# Designing a minibinder against a MerR family regulator

A phenylalanine projects from a helix near the C-terminal end of the target, a MerR family transcriptional regulator from Sulfuriferula. Both helices of the starting design, a 64-residue minibinder, gather side chains around its ring.

Target sequence: MTITAIIIDDCRLNLADLAHSCGVSQEWIIERVQAGLLCAPATDLSRNCFTSAELTRTRRLRNVERSFDANPELAALVVDMMEEIQRLKSGFNRINDDLIDL

Starting binder sequence: MSFKELKKELKEFYKRYKKRILEKAKEESGASEEKVNELLEEFDEEKNGFIEEIDRAEEEEEED

Co-folded model of the target and the binder:
Amino acid sequence: MTITAIIIDDCRLNLADLAHSCGVSQEWIIERVQAGLLCAPATDLSRNCFTSAELTRTRRLRNVERSFDANPELAALVVDMMEEIQRLKSGFNRINDDLIDL
Amino acid sequence: MSFKELKKELKEFYKRYKKRILEKAKEESGASEEKVNELLEEFDEEKNGFIEEIDRAEEEEEED
């Protein structure tokens, strides 16, 4: 086995930091991790394991739940849609940049 | 990926997720149907605006 990529991280937040940044409780996050709606890269969530992508998704999930009275599973579908639209916009920008940079 | 492929992915993805969101909203007694419809209308506007942006880029490519 060659060297495995180290995942220390570039994660920036532990569970408490994530909860504080999103204005939610730690239990709110744990419930959604356990339901598979948020990703938990480590078994011990007190470690600095949450990336900026997970911060963004957590904030979106909170916003959808609050704004639309959506339960967590419905809110996660909406967030999945937001994230995929963003991925498609990024793809558009790459195509468009290739055409313009000439 | 081409602009045509990008539009196809956007339209197919949007139809699939809109259907899933509506079905899930009907199953959940706590979901606000009115709020979900408002959210989906906002997505419709964003999708249509994005399609227009892609169409404009396609036209500029074809003018040469």

All structures and outcomes here are computed from models of the interface, and none is measured.

That ring, target Phe92, belongs to a hydrophobic stripe running from Leu74 to Leu99, with target Phe68 and a short loop near the Leu74 end. Each trial makes one or more replacements in the working design, meaning the best binder so far.

## The connecting loop and the middle of the helices

Trial 1. What does G30S do in the loop between the binder's helices?

Prediction: G30S scores above the starting design and is carried forward. Binder Gly30 grazes target Asp69, while the serine makes no steady contact in this model, so contacts do not explain the gain. Serine allows fewer backbone conformations than glycine and may steady the loop.

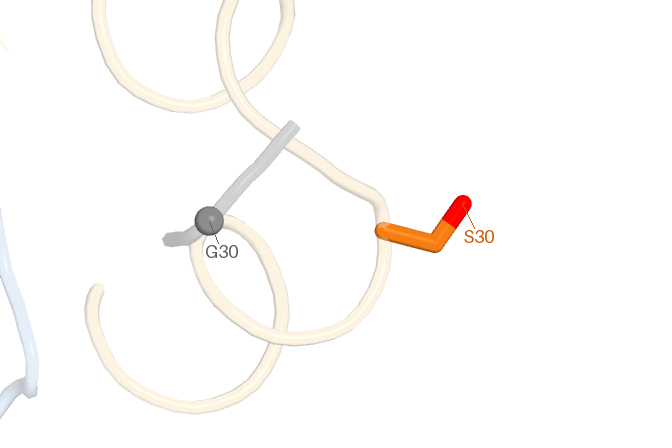
G30S, with the old binder laid onto the new pose, the old residue gray and the new one orange; target residues, blue in close-ups, are too distant to be drawn here. Each close-up shows one of several predicted models, with close polar atoms joined by dashes; only those that persist from model to model count as bonds in the text.

Trial 2. How do F13M and A25G fare together in the first helix?

Prediction: The pair is predicted to be beneficial, and both replacements stay. Binder Met13 keeps the phenylalanine's contacts with target Glu84 and Ile85 but gives up Met81, while Gly25, like the alanine, only brushes target Leu74. Binder Tyr17 gains target Leu77 and Glu84, and binder Glu9 gains Leu88, although binder Lys24 loses Leu77. Slimmer side chains may let the helix settle differently, but neither replacement can be credited alone.

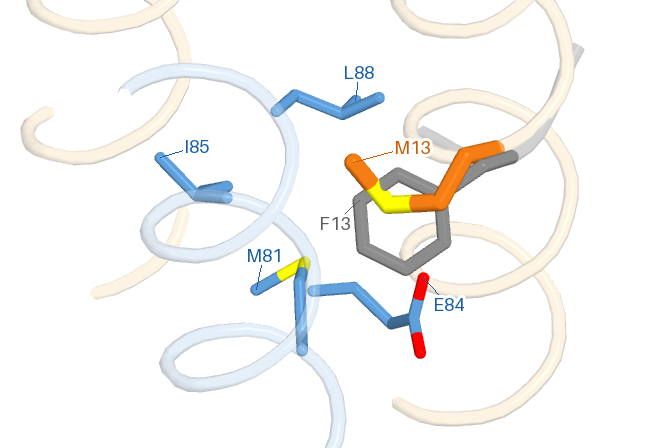
F13M beside target Met81, Glu84, Ile85 and Leu88.

Trial 3. What follows from K47V in the second helix?

Prediction: Predicted binding is improved, and K47V joins the working design. The lysine has no lasting contact with the target, whereas the valine just reaches target Ile85. A compact, uncharged side chain plausibly suits the edge of the hydrophobic stripe.

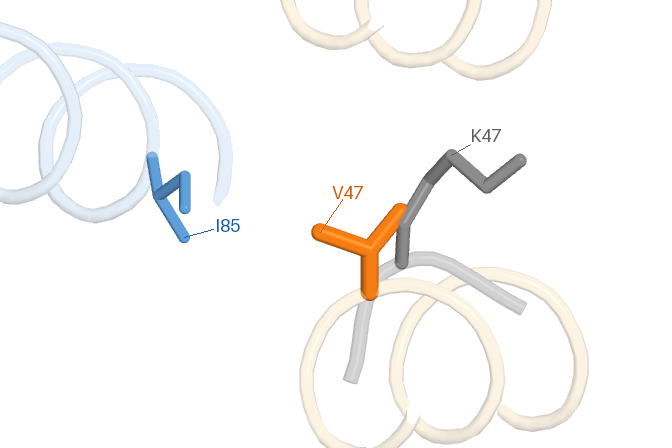
K47V with target Ile85.

Trial 4. What happens with E28S in the loop and D64Q at the binder's C-terminus?

Prediction: This variant scores above the working design and takes its place. Binder Glu28 rests against target Asn71, which the serine only skims, and position 64 has no steady target contact before or after. Elsewhere, binder Glu61 now meets target Leu99. That contact may help, as may removing negative charge from an acidic binder, but the two replacements are not separated.

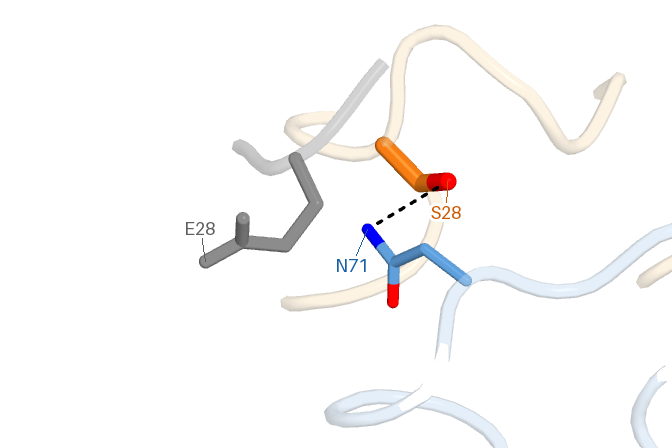
E28S next to target Asn71.

## Around target Phe68 and Phe92

Trial 5. How does the second helix respond to L39M with E42V?

Prediction: The pair is predicted to be neutral and is not kept. Binder Met39 lies against target Phe68 and Val78 just as the leucine does, suggesting that either hydrophobic chain can fill this space. Binder Val42 loses the glutamate's contact with target Phe68, and binder Phe43 loses target Ile85, at no evident net cost.

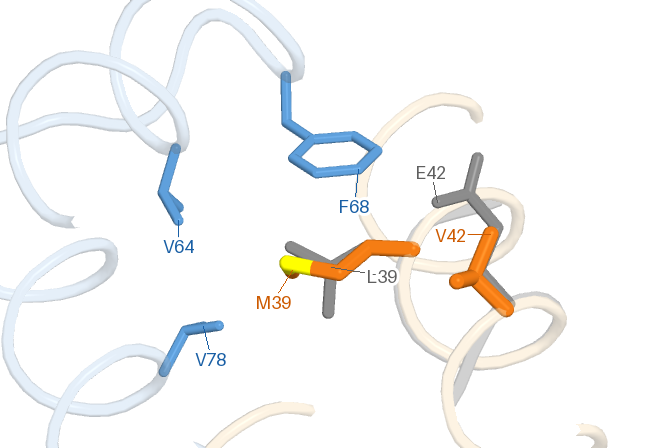
L39M and E42V with target Val64, Phe68 and Val78.

Trial 6. What comes of M1V at the N-terminus and A57W in the second helix?

Prediction: Predicted binding is reduced, so both are set aside. Binder Trp57 keeps the alanine's contact with target Phe92 and adds Asn96, but binder Val1 loses the methionine's hold on target Ile95. Either that loss or the bulk of tryptophan could be responsible. Reaching an extra residue does not guarantee a better design.

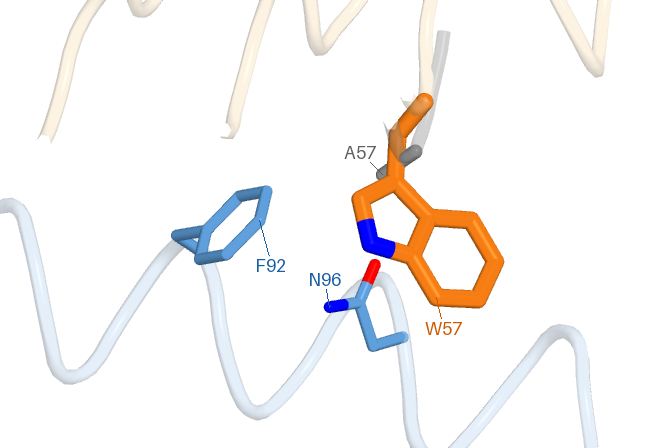
A57W beside target Phe92 and Asn96.

Trial 7. What is the effect of E53D in the second helix?

Prediction: Predicted binding is unchanged, and binder Glu53 stays. Aspartate carries the same charge on a chain shorter by one carbon, and it still touches target Phe92. The extra length appears to matter little here.

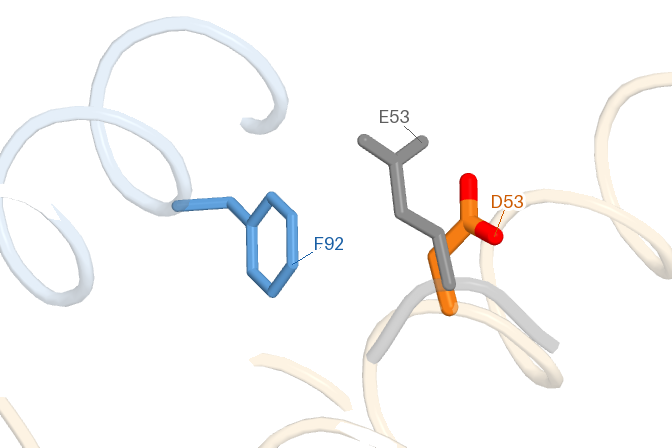
E53D with target Phe92.

Trial 8. How do K24E in the first helix and L39V in the second perform?

Prediction: Together they score below the working design and are dropped. Binder position 24 still meets target Leu74, but now brings a negative charge to a region that includes target Glu73. Binder Val39 keeps target Phe68 and loses Val78, while binder Val36 picks up Phe68. Since leucine and methionine both reach target Val78, valine may be too short, though the charge reversal could also contribute.

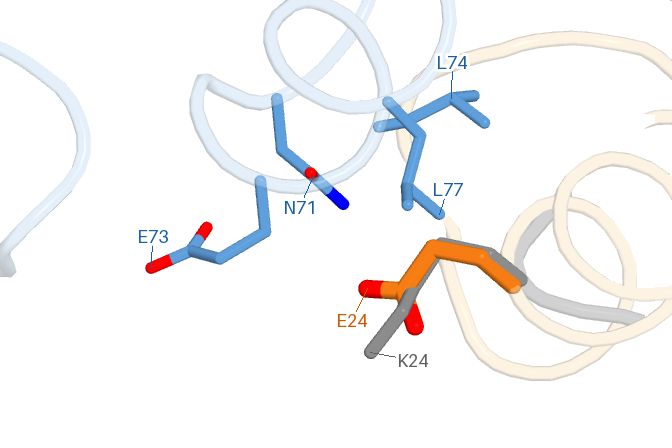
K24E among target Asn71, Glu73, Leu74 and Leu77.

Trial 9. What does K35Q do near the start of the second helix?

Prediction: K35Q is predicted to be neutral, so the lysine remains. The glutamine preserves contact with target Phe68 and adds a hydrogen bond to its backbone. Another forms between the backbones of binder Ala31 and target Asp69. These bonds may simply replace bonds to water, leaving little net gain.

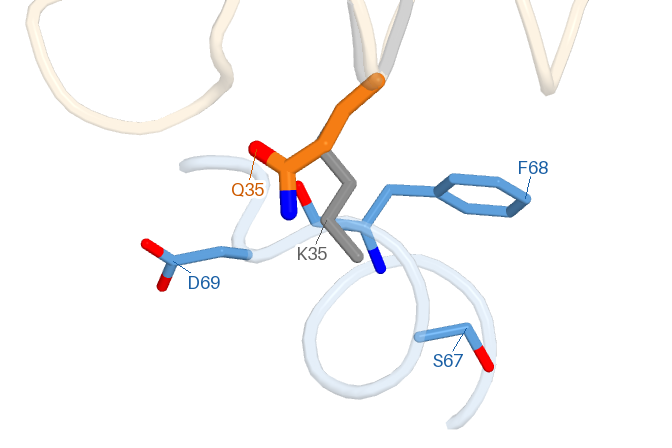
K35Q alongside target Ser67, Phe68 and Asp69.

## Along the target's leucines

Trial 10. What results from I21Y in the first helix with S30G in the loop?

Prediction: The combination is predicted to be deleterious and is left behind. Binder Ile21 nestles against target Leu77, Val78 and Met81, whereas tyrosine keeps Val78 and trades the others for Leu74. Binder Ser30, by now lightly touching target Asp69, Ala70 and Asn71, reverts to a glycine that grazes only Asp69. The ring may fit less well, but undoing the earlier loop gain could also explain the result.

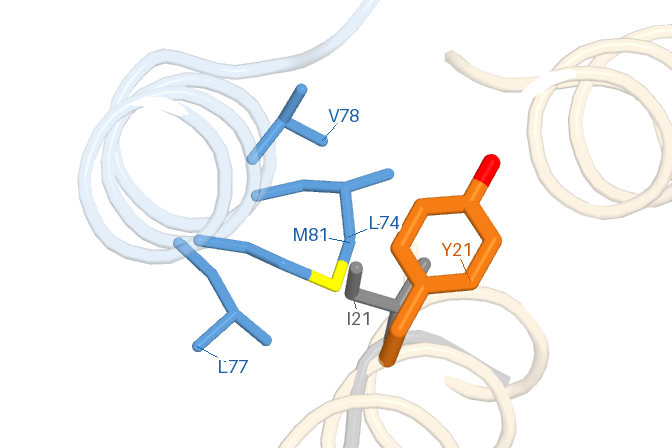
I21Y with target Leu74, Leu77, Val78 and Met81.

Trial 11. How does the binder fare with L6I in the first helix and V47W in the second?

Prediction: It scores far below the working design, and neither replacement is kept. Binder Ile6 retains target Phe92 but loses Leu88, and binder Trp47 lacks even the valine's faint contact with target Ile85. Binder Tyr17 also parts from target Glu84, and binder Glu61 from target Leu99. Such scattered losses suggest a shift in how the helices sit.

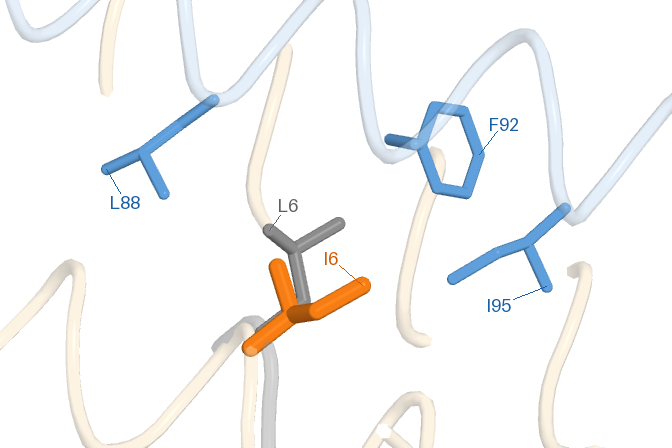
L6I near target Leu88, Phe92 and Ile95.

Trial 12. What does L6I do by itself?

Prediction: Predicted binding is unchanged, and binder Leu6 is retained. Here isoleucine holds both target Leu88 and Phe92, although binder Glu9 comes close to the like charge of target Glu84. The previous large loss therefore points to V47W, alone or in combination with L6I. Position 47 may have room for valine but not for a bulky double ring.

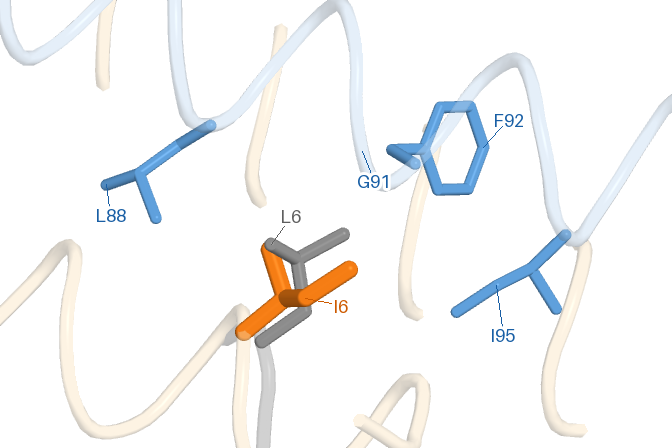
L6I with target Leu88, Gly91, Phe92 and Ile95.

Trial 13. What happens with E61S late in the second helix?

Prediction: E61S scores about level with the working design and is not adopted. The glutamate leans on target Leu99, which serine scarcely reaches. This peripheral meeting of a charged side chain and a leucine seems to contribute little.

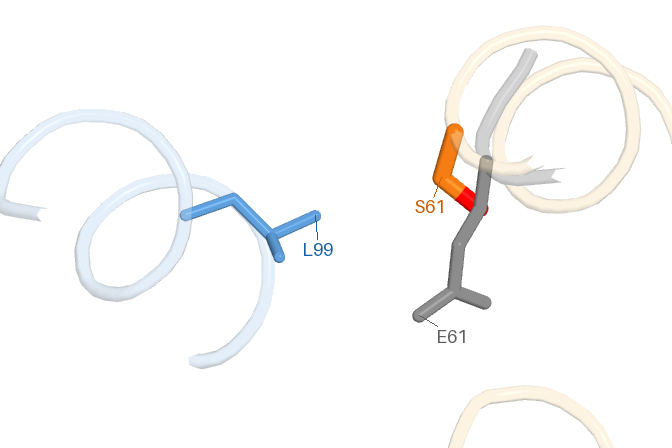
E61S beside target Leu99.

## The binder's aromatic side chains

Trial 14. What is the effect of M1I at the N-terminus with F50Y in the second helix?

Prediction: Predicted binding is reduced, and the working design stands. Binder Ile1 still contacts target Ile95. Binder Tyr50 keeps the phenylalanine's contacts with target Leu88, Lys89 and Phe92, and adds hydrogen bonds to the backbone of Leu88 and Lys89. The contacts do not explain the decline. Burying a hydroxyl may cost more than those bonds repay, but M1I cannot be excluded.

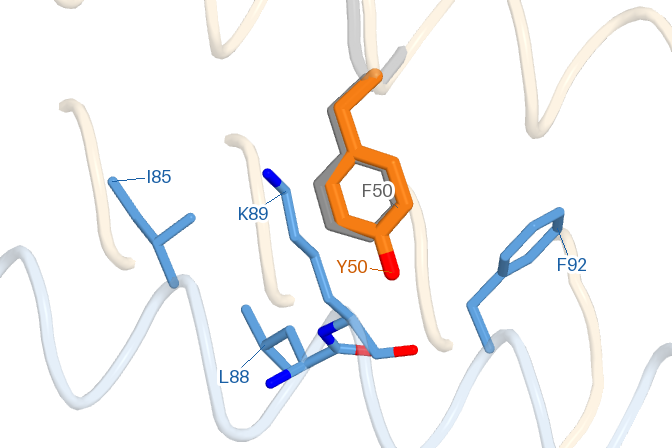
F50Y among target Ile85, Leu88, Lys89 and Phe92.

Trial 15. What follows from F3S in the first helix and F43V in the second?

Prediction: The pair is predicted to be strongly deleterious and is discarded. Binder Phe3 covers target Phe92, Ile95 and Leu99, all of which serine gives up. Binder Phe43 spans target Val78, Met81, Met82 and Ile85, while valine reaches only Met81. Binder Glu61 also loses target Leu99, and a new hydrogen bond from binder Ser32 to the backbone of target Asp69 does not compensate. Lost hydrophobic burial is the likely cause, with each ring's share unknown.

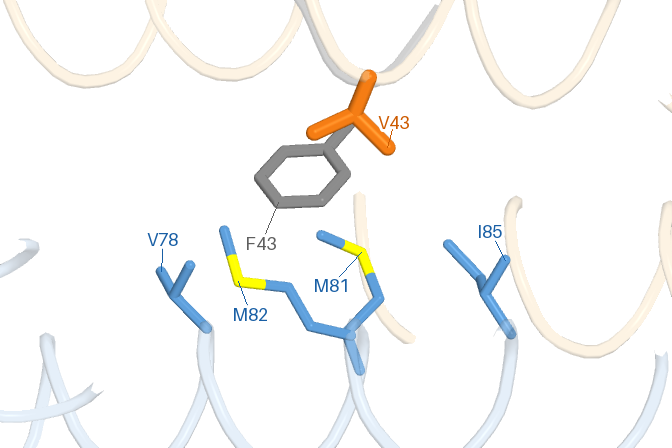
F43V facing target Val78, Met81, Met82 and Ile85.

Trial 16. How do F3I and F50Q, one in each helix, compare with the working design?

Prediction: They score below it and are not carried forward. Binder Ile3 holds only target Ile95, and binder Gln50 only target Lys89, so both let go of target Phe92. Binder Glu61 loses target Leu99, while binder Ala31 gains a backbone hydrogen bond with target Asp69. Broad rings probably enclose this end of the stripe better than smaller or polar chains.

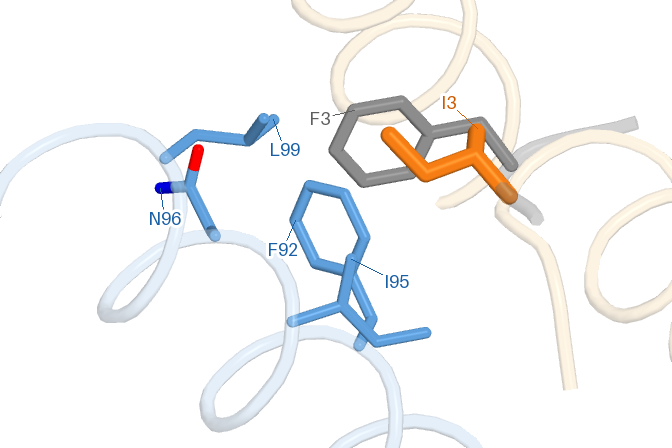
F3I with target Phe92, Ile95, Asn96 and Leu99.

Trial 17. What do Y17P and R20M do within the first helix?

Prediction: Predicted binding is greatly reduced, and neither is adopted. Binder Tyr17 stretches across target Leu77, Asp80, Met81 and Glu84, whereas proline touches only Met81. Binder Met20 keeps the arginine's contact with target Leu77, and binder Ile21 gains target Leu74. Although not tried alone, proline is the likelier cause, since it removes a broad surface and cannot donate the backbone hydrogen bond that a helix needs.

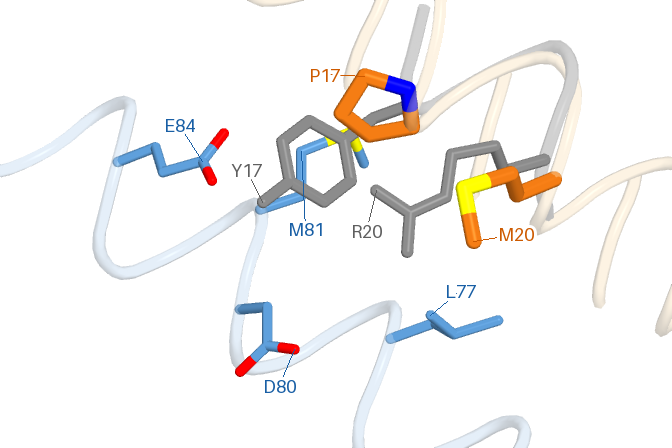
Y17P and R20M beside target Leu77, Asp80, Met81 and Glu84.

## The whole interface

The best design overall comes from trial 4 and scores far above the start. It carries G30S, F13M, A25G, K47V, E28S and D64Q, and its interface is predicted with confidence.

Final binder sequence: MSFKELKKELKEMYKRYKKRILEKGKESSSASEEKVNELLEEFDEEVNGFIEEIDRAEEEEEEQ

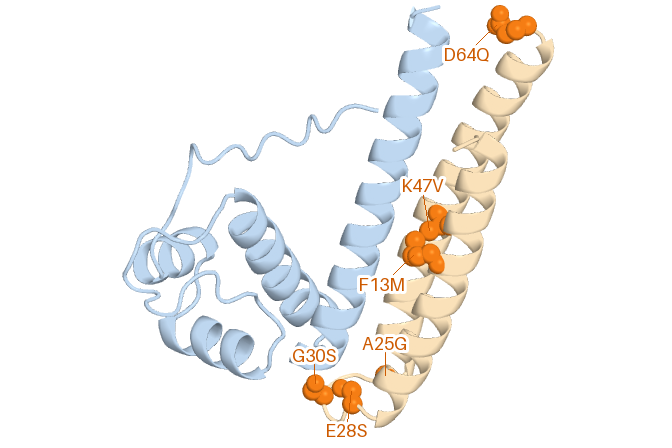
The final complex, with the target pale blue, the binder pale orange and the side chains that differ from the start as orange spheres.

The predictions favor broad hydrophobic coverage of the target's stripe. Binder Phe3 and Phe50 flank target Phe92, binder Phe43 covers target Val78 to Ile85, and binder Tyr17 and Ile21 meet target Leu77 and Met81. Every variant altering these binder residues scores lower, although each includes a second replacement. Binder Glu9 and Glu46 form modelled salt bridges with target Arg87 and Lys89, respectively, whose value is untested.

Around this core, the favored binder has leucine or isoleucine at position 6, leucine or methionine at 39, a compact valine at 47 and serine at 30. Met13 with Gly25, and Ser28 with Gln64, are supported only as pairs. Binder positions 35, 53 and 61 tolerate the polar alternatives tried.

The predictions argue against shrinking the aromatic side chains, placing proline within the first helix or putting tryptophan at position 47. More tentatively, they disfavor replacing binder Met1 or introducing Glu24, Val39 or Trp57. They favor preserving close hydrophobic fit over adding hydrogen bonds to the target's backbone.